Mutating a nanobody against a gastropod fatty-acid binding protein

The surface this nanobody covers combines a largely hydrophobic helical patch, a loop with two aromatic residues, and a more polar turn built around an aspartate. It belongs to a cytosolic fatty-acid binding domain-containing protein from Gastropoda.

Target sequence: MDEIKEKFCGKWKLDRSENFDEFLKEMGVNFLVRKMAGSSKPEQEIRVDDDTIVVSTKAGFWNKESRMKLNEEFEEDRDGVKMKCFGKYENGVIIIDNTPIDKPDFKPQKVTREIIDNELVMIMNVGDGYLICKRYFKRLP

Starting nanobody: QVQLVESGGGLVQPGRSLRLSCAASGYDGKFYTSAWYRQAPGKQRELVASIFNKDIAVYADSVKGRFTISRDNGKNTVYLQMNSLKPEDTAVYYCNVGNSGYWGQGTQVTVSS

The two are predicted to dock like this:
């Protein structure tokens, strides 16, 4: 937890993305919502409450808070798709494995967060390499 | 199972209004996204309007200013108020909720002089 606090905690602003529209399309997001989301540069705040990692995302039209204890299974509901999630921290990387519970047509996802060259790099790996989306965040003062 | 039932279509003259309804059942959670699509004869299904969260609505350019999407917070019911209807709006209208991929049978809207 101390390393996560030191490296990841703080406020981050989206700088650029790779394959984000394709990622949203794969997640079933309709074109109008993708157009709105694609023009957005959300803020992401990461903090640690005791043994819990808290990630807050603010996009103006949408705000979400995710809470995670490492090495513990948890669930998330993503607009009618329930996901079984498991997070761990290995070699400077926060890793979250996500598996659809009731929707076998949706692919599993591995989401990683890592600090590279002073940027927070978030990678969404859908279907074990089928689609890789990257989002790059810069630290805010 | 999520089930979707569209209603409120009909035959109307240009310039008139219709209000479509979509009842979603079989879901025990909350959808963030709801949408209306339409499919005209010989064309692909196209997105008309979407409402995100409470009342953040986005529209296709062809209907902006004439159509209003809304949602009943009490239950998963989605509405499409269609004003100043044009013959080009003639289509079967379908609703969709969440990322579920479920479709109903649709409701026919015909605008003819």
């Amino acid at each position: 937890m101390d390393e996560i606090k030191e490296k990841f905690c703080g406020k981050w602003k989206l700088d650029r993305s790779e394959n984000f529209d394709e990622f949203l399309k794969e997640m079933g997001v309709n074109f109008l919502v993708r157009k709105m989301a694609g023009s957005s540069k959300p803020e992401q705040e990461i903090r640690v409450d005791d043994d819990t990692i808290v990630v807050s995302t603010k996009a103006g039209f949408w705000n979400k808070e995710s809470r995670m204890k490492l090495n513990e299974e948890f669930e998330e509901d993503r607009d009618g798709v329930k996901m079984k999630c498991f997070g761990k921290y290995e070699n400077g990387v926060i890793i979250i494995d996500n598996t659809p519970i009731d929707k076998p047509d949706f692919k599993p996802q591995k989401v990683t967060r890592e600090i590279i060259d002073n940027e927070l790099v978030m990678i969404m790996n859908v279907g074990d390499g089928y689609l890789i989306c990257k989002r790059y965040f810069k630290r805010l003062p | 199972q999520v089930q979707l039932v569209e209603s409120g279509g009909g035959l109307v003259q240009p310039g008139r209004s219709l209000r479509l309804s979509c009842a979603a059942s079989g879901y025990d959670g909350k959808f963030y996204t709801s949408a209306w699509y339409r499919q005209a004869p010989g064309k692909q299904r196209e997105l008309v309007a979407s409402i995100f969260n409470k009342d953040i609505a986005v529209y296709a350019d062809s209907v902006k200013g004439r159509f209003t999407i809304s949602r009943d917070n009490g239950k998963n019911t989605v509405y499409l108020q269609m004003n100043s209807l044009k013959p080009e709006d003639t289509a079967v209208y379908y609703c969709n909720v969440g990322n579920s991929g479920y479709w109903g049978q649709g409701t026919q809207v015909t605008v003819s002089s």

Residues are numbered sequentially along each chain, not by an antibody scheme. All structures and binding outcomes here are computed, and none has been measured. Each mutant is made from and compared with the parent sequence, meaning the best design so far.

The first mutant is F52Y/Y102F. In CDR2, F52 rests against target M36, F61 and W62, while Y102 in CDR3 grazes target K103. Predicted binding is far weaker, and no reliable complex emerges. A hydroxyl may be unwelcome in the hydrophobic patch, but the two mutations cannot be judged separately.

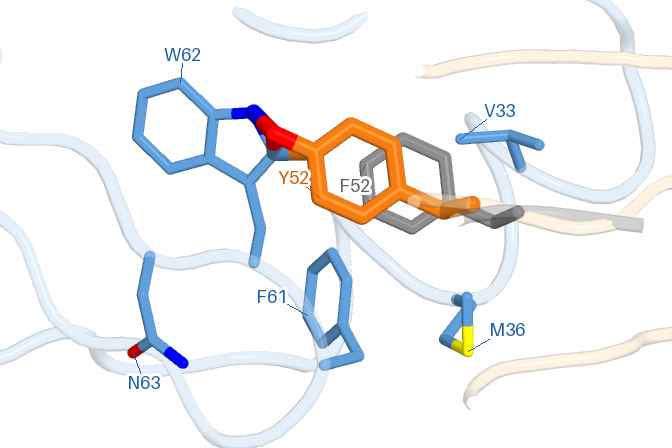
F52Y near target M36, F61 and W62, with the old side chain gray, the new one orange and target residues blue. Only one of the repeated predictions is pictured each time, with dashes for its possible hydrogen bonds; the text follows the consensus of the predictions, so the two can differ.

N53L replaces a CDR2 asparagine that only brushes target F61. Predicted binding is about the same, so the parent sequence stays. Leucine skims target F61 and W62, probably burying too little surface to matter.

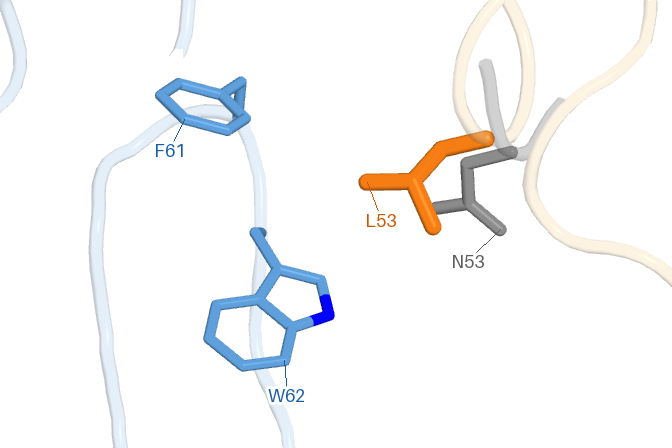
N53L beside target F61 and W62.

S100A changes a CDR3 serine that has no lasting contact with the target. It is predicted to strengthen binding and joins the parent sequence. Alanine settles against target G80, V81 and K103, suggesting that a methyl group fits where a hydroxyl would rather stay in water.

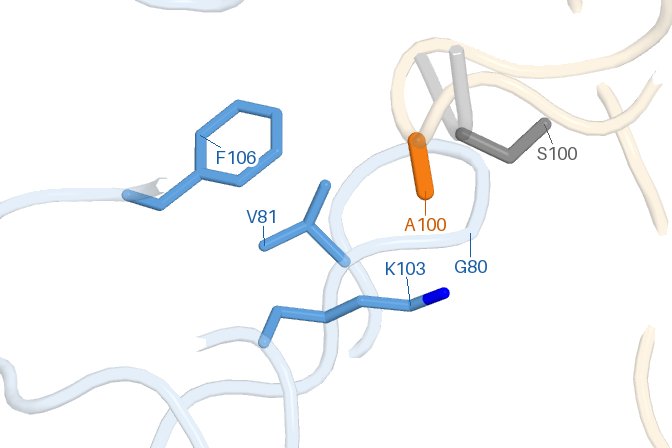
S100A with target G80, V81 and K103.

Next door, N99F alters a residue that lies against target G28, V29 and D79 and shares a backbone hydrogen bond with D79. Predicted binding is weaker. Phenylalanine keeps that bond but trades target G28 for R78, and binder Y27 loses target K82. These shifts do not clearly explain the result.

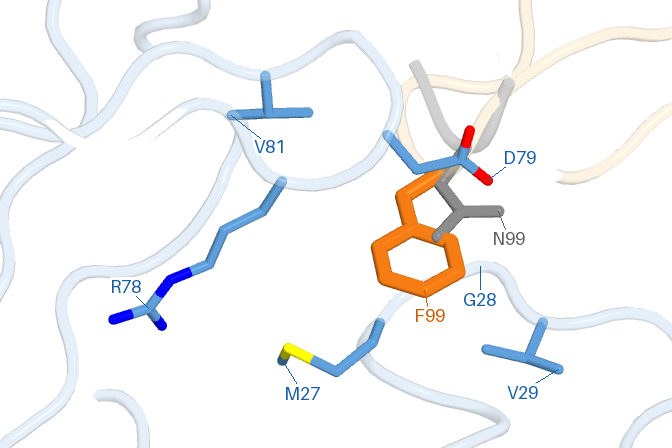
N99F among target G28, V29, R78 and D79.

In CDR1, Y27L replaces a tyrosine that hydrogen-bonds to target D77 and leans on D77, G80 and K82. The mutation is predicted to weaken binding. Leucine hardly reaches target G80, and binder F31 and N99 each lose a contact. A new backbone bond between binder K30 and target G80 apparently cannot compensate.

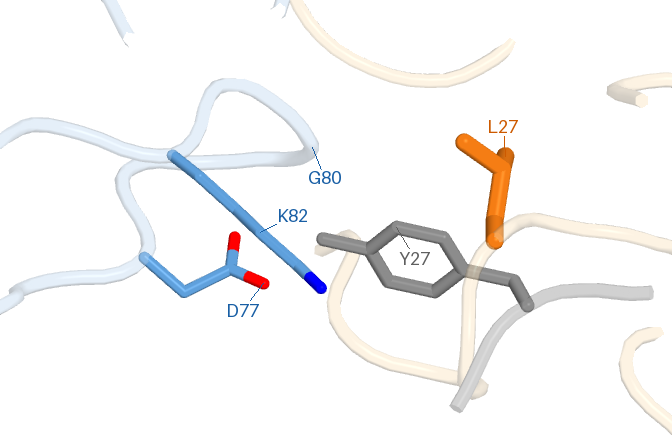
Y27L near target D77, G80 and K82.

A100V enlarges the alanine sitting against target G80, V81 and K103. Predicted binding weakens. Valine meets target F106 instead, and binder Y27 parts from target K82. The branched side chain seems too bulky for the spot alanine occupies.

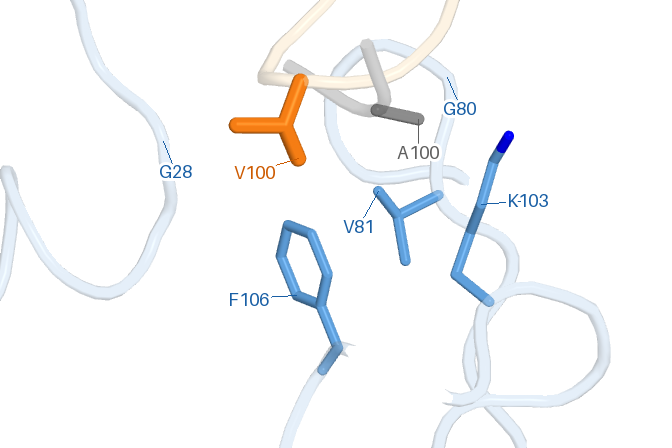
A100V with target G80, V81, K103 and F106.

Y27F keeps the ring that rests on target D77, G80 and K82 but removes its hydroxyl. Here predicted binding is weaker. Phenylalanine holds no persistent target contact. Together with Y27L, this suggests that the hydrogen bond to target D77 keeps the ring in place.

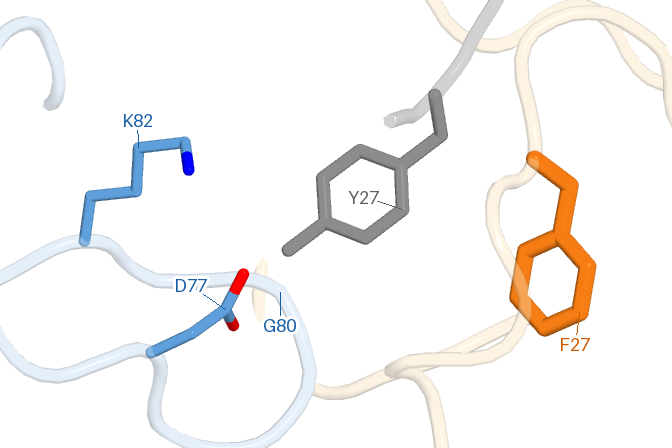
Y27F beside target D77, G80 and K82.

T33Q/N99F changes two residues that hydrogen-bond to target D79, one in CDR1 and one in CDR3, the latter also touching target G28 and V29. Predicted binding is stronger, and both mutations enter the parent sequence. Q33 keeps its backbone bond to target D79, rests on V29 and N30, and hydrogen-bonds to the N30 side chain and the G28 and N30 backbones. F99 covers target G28, V29 and D79, while binder A100 and Y102 gain bonds to the backbones of target D79 and G80, respectively.

N99F alone is predicted to weaken binding, so the longer reach of glutamine plausibly makes the difference. Without a T33Q single mutant, it is unclear whether F99 now helps or is merely tolerated.

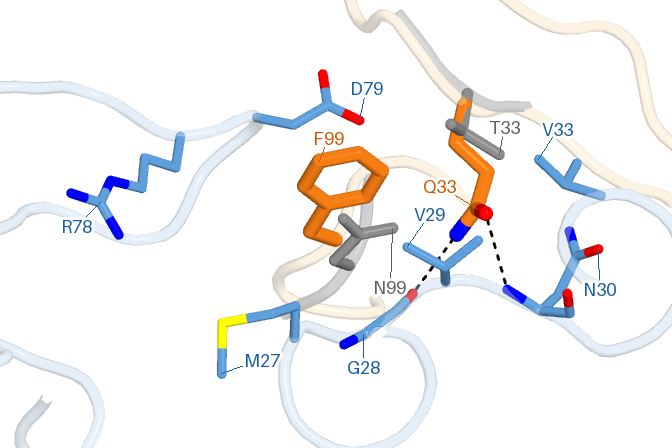
T33Q/N99F with target G28, V29, N30 and D79.

G98R adds a long, positive side chain to a CDR3 position in faint contact with target G28 and D79. Predicted binding is much weaker. Arginine bonds to the backbones of target M27 and D79, but binder Y27 loses its bonds to target D77 and G80. Making room for arginine probably shifts the nanobody, so new hydrogen bonds come at the expense of existing ones.

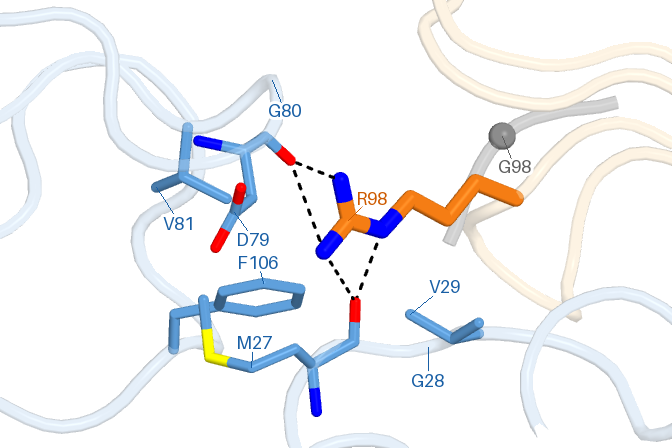
G98R near target M27, G28 and D79, with the earlier binder overlaid on the mutant's pose.

Y59L swaps a CDR2 tyrosine at the fringe of target L32. This is predicted to weaken binding. Leucine remains just as peripheral, while binder S50 gains contact with target L32 and binder Q33 loses its bond to the target N30 side chain. That indirect loss may be the cause.

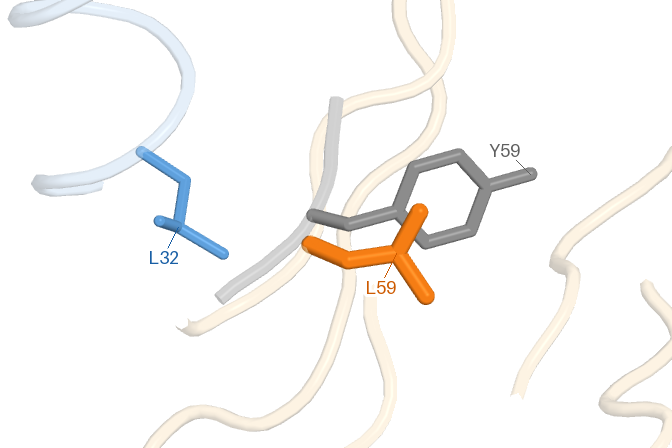
Y59L beside target L32.

F52N puts a small amide in place of the ring now nestled against target V33, F61 and W62. Predicted binding falls sharply. Asparagine bonds to the target F61 backbone, but binder N53 loses its own bond there, and binder A100 loses contacts with target D79 and G80. As with the mutant containing F52Y, added polarity appears to suit this patch poorly.

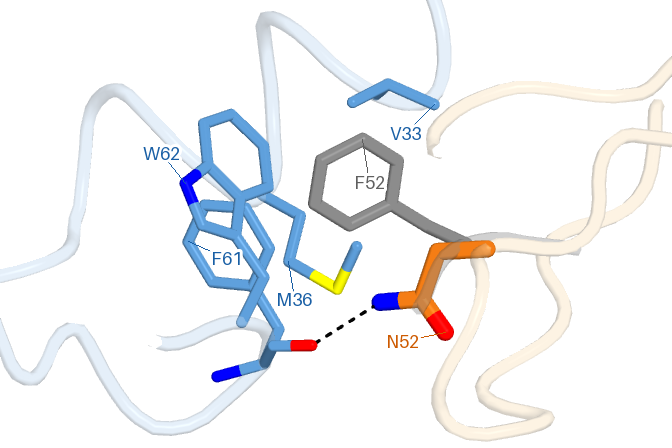
F52N among target V33, M36, F61 and W62.

G98E introduces an acid at the glycine that skirts target G28 and D79. Predicted binding is far weaker, and the nanobody cannot be placed with confidence. Repulsion from target D79 may contribute, but since arginine also fares badly, lack of room is the simpler inference.

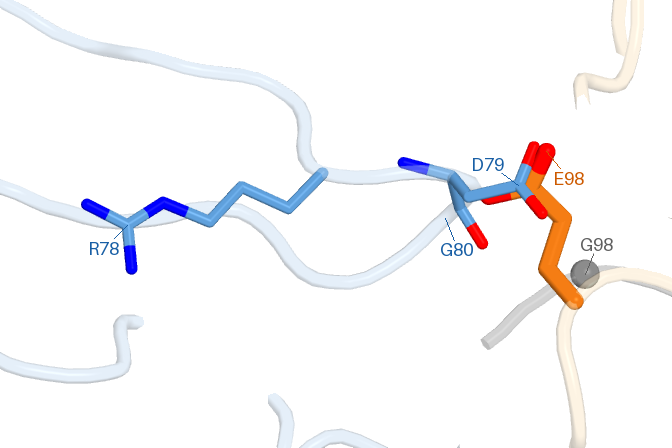
G98E overlaid on the parent's pose, near target R78, D79 and G80.

S50R/V58I alters two CDR2 residues: S50 hydrogen-bonds to target N30, and V58 touches target L32. The pair is predicted to weaken binding greatly, leaving no dependable arrangement to inspect. Both replacements are larger and may crowd the helical patch, though neither can be singled out.

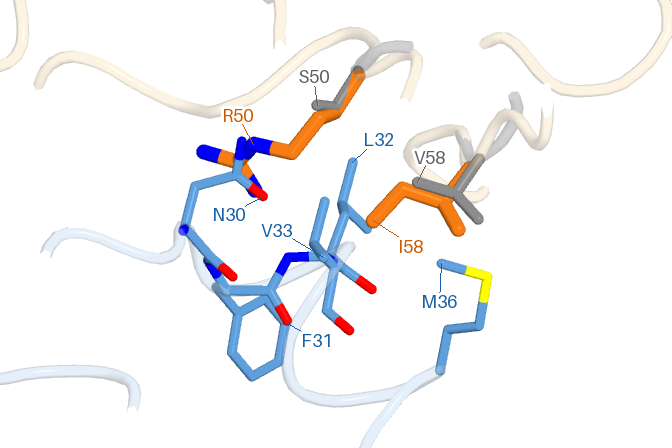
S50R/V58I overlaid on the parent's pose, near target N30, F31 and L32.

G98S/F99Y changes the same CDR3 glycine along with the phenylalanine that covers target G28, V29 and D79. Predicted binding is much weaker. Serine finds no stable partner, and tyrosine touches target G28, D79 and F106 without the former backbone bonds. Binder Y27 loses its bonds too, echoing G98R and hinting at crowding, although either mutation could be responsible.

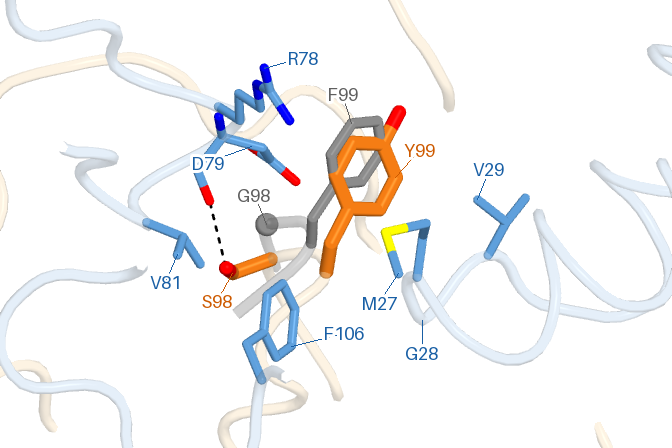
G98S/F99Y with target G28, V29, D79 and F106.

Y59V revisits the tyrosine that lightly touches target L32. Predicted binding is essentially unchanged, and the parent sequence is kept. As with leucine, contact stays marginal and binder S50 meets target L32, but binder Q33 keeps its bond to target N30. That may account for the difference, though the contacts do not show why valine spares the bond.

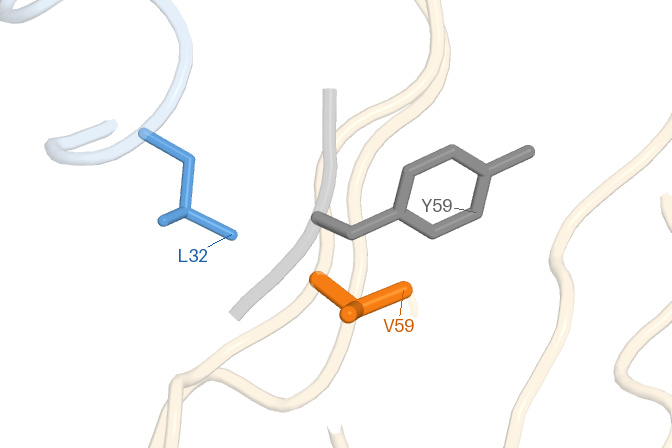
Y59V beside target L32.

Y32L replaces a CDR1 tyrosine that lies against target D79 and bonds to it through the backbone. Predicted binding is stronger, and the mutation is carried forward. Leucine preserves both interactions and adds contact with target W62, although binder F31 loses target D79. The likely gain is hydrophobic packing against the tryptophan ring.

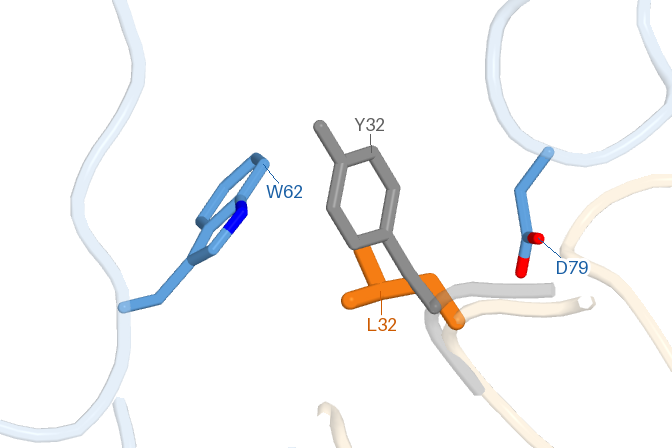
Y32L with target W62 and D79.

The best design overall is Y32L/T33Q/N99F/S100A. Its interface is modelled with confidence, and its predicted binding is far stronger than that of the starting nanobody.

Final sequence: QVQLVESGGGLVQPGRSLRLSCAASGYDGKFLQSAWYRQAPGKQRELVASIFNKDIAVYADSVKGRFTISRDNGKNTVYLQMNSLKPEDTAVYYCNVGFAGYWGQGTQVTVSS

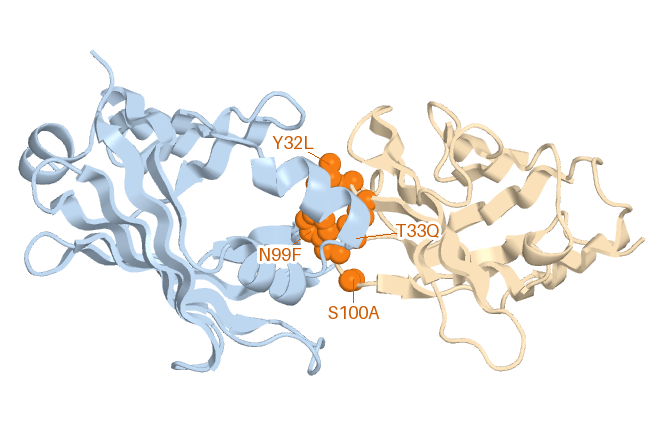
The whole final complex, with the target pale blue, the binder pale orange and the changed side chains as orange spheres.

Around target D77 to G80, the predictions favor a binder that holds D79 through backbone hydrogen bonds from positions 32, 33, 99 and 100. They favor tyrosine at 27 to bond with target D77, leucine at 32 to reach target W62, and a small alanine at 100. Glutamine at 33, paired with phenylalanine at 99, links this turn to target G28 through N30.

On the hydrophobic side, the favored design keeps binder F52 and I56 against target M36 and F61, binder L47 and V58 against target L32, and binder S50 bonded to target N30. The predictions argue against replacing the binder's glycine at 98, adding polarity at 52, branching at 100, enlarging 50 and 58 together, or removing the hydroxyl at 27.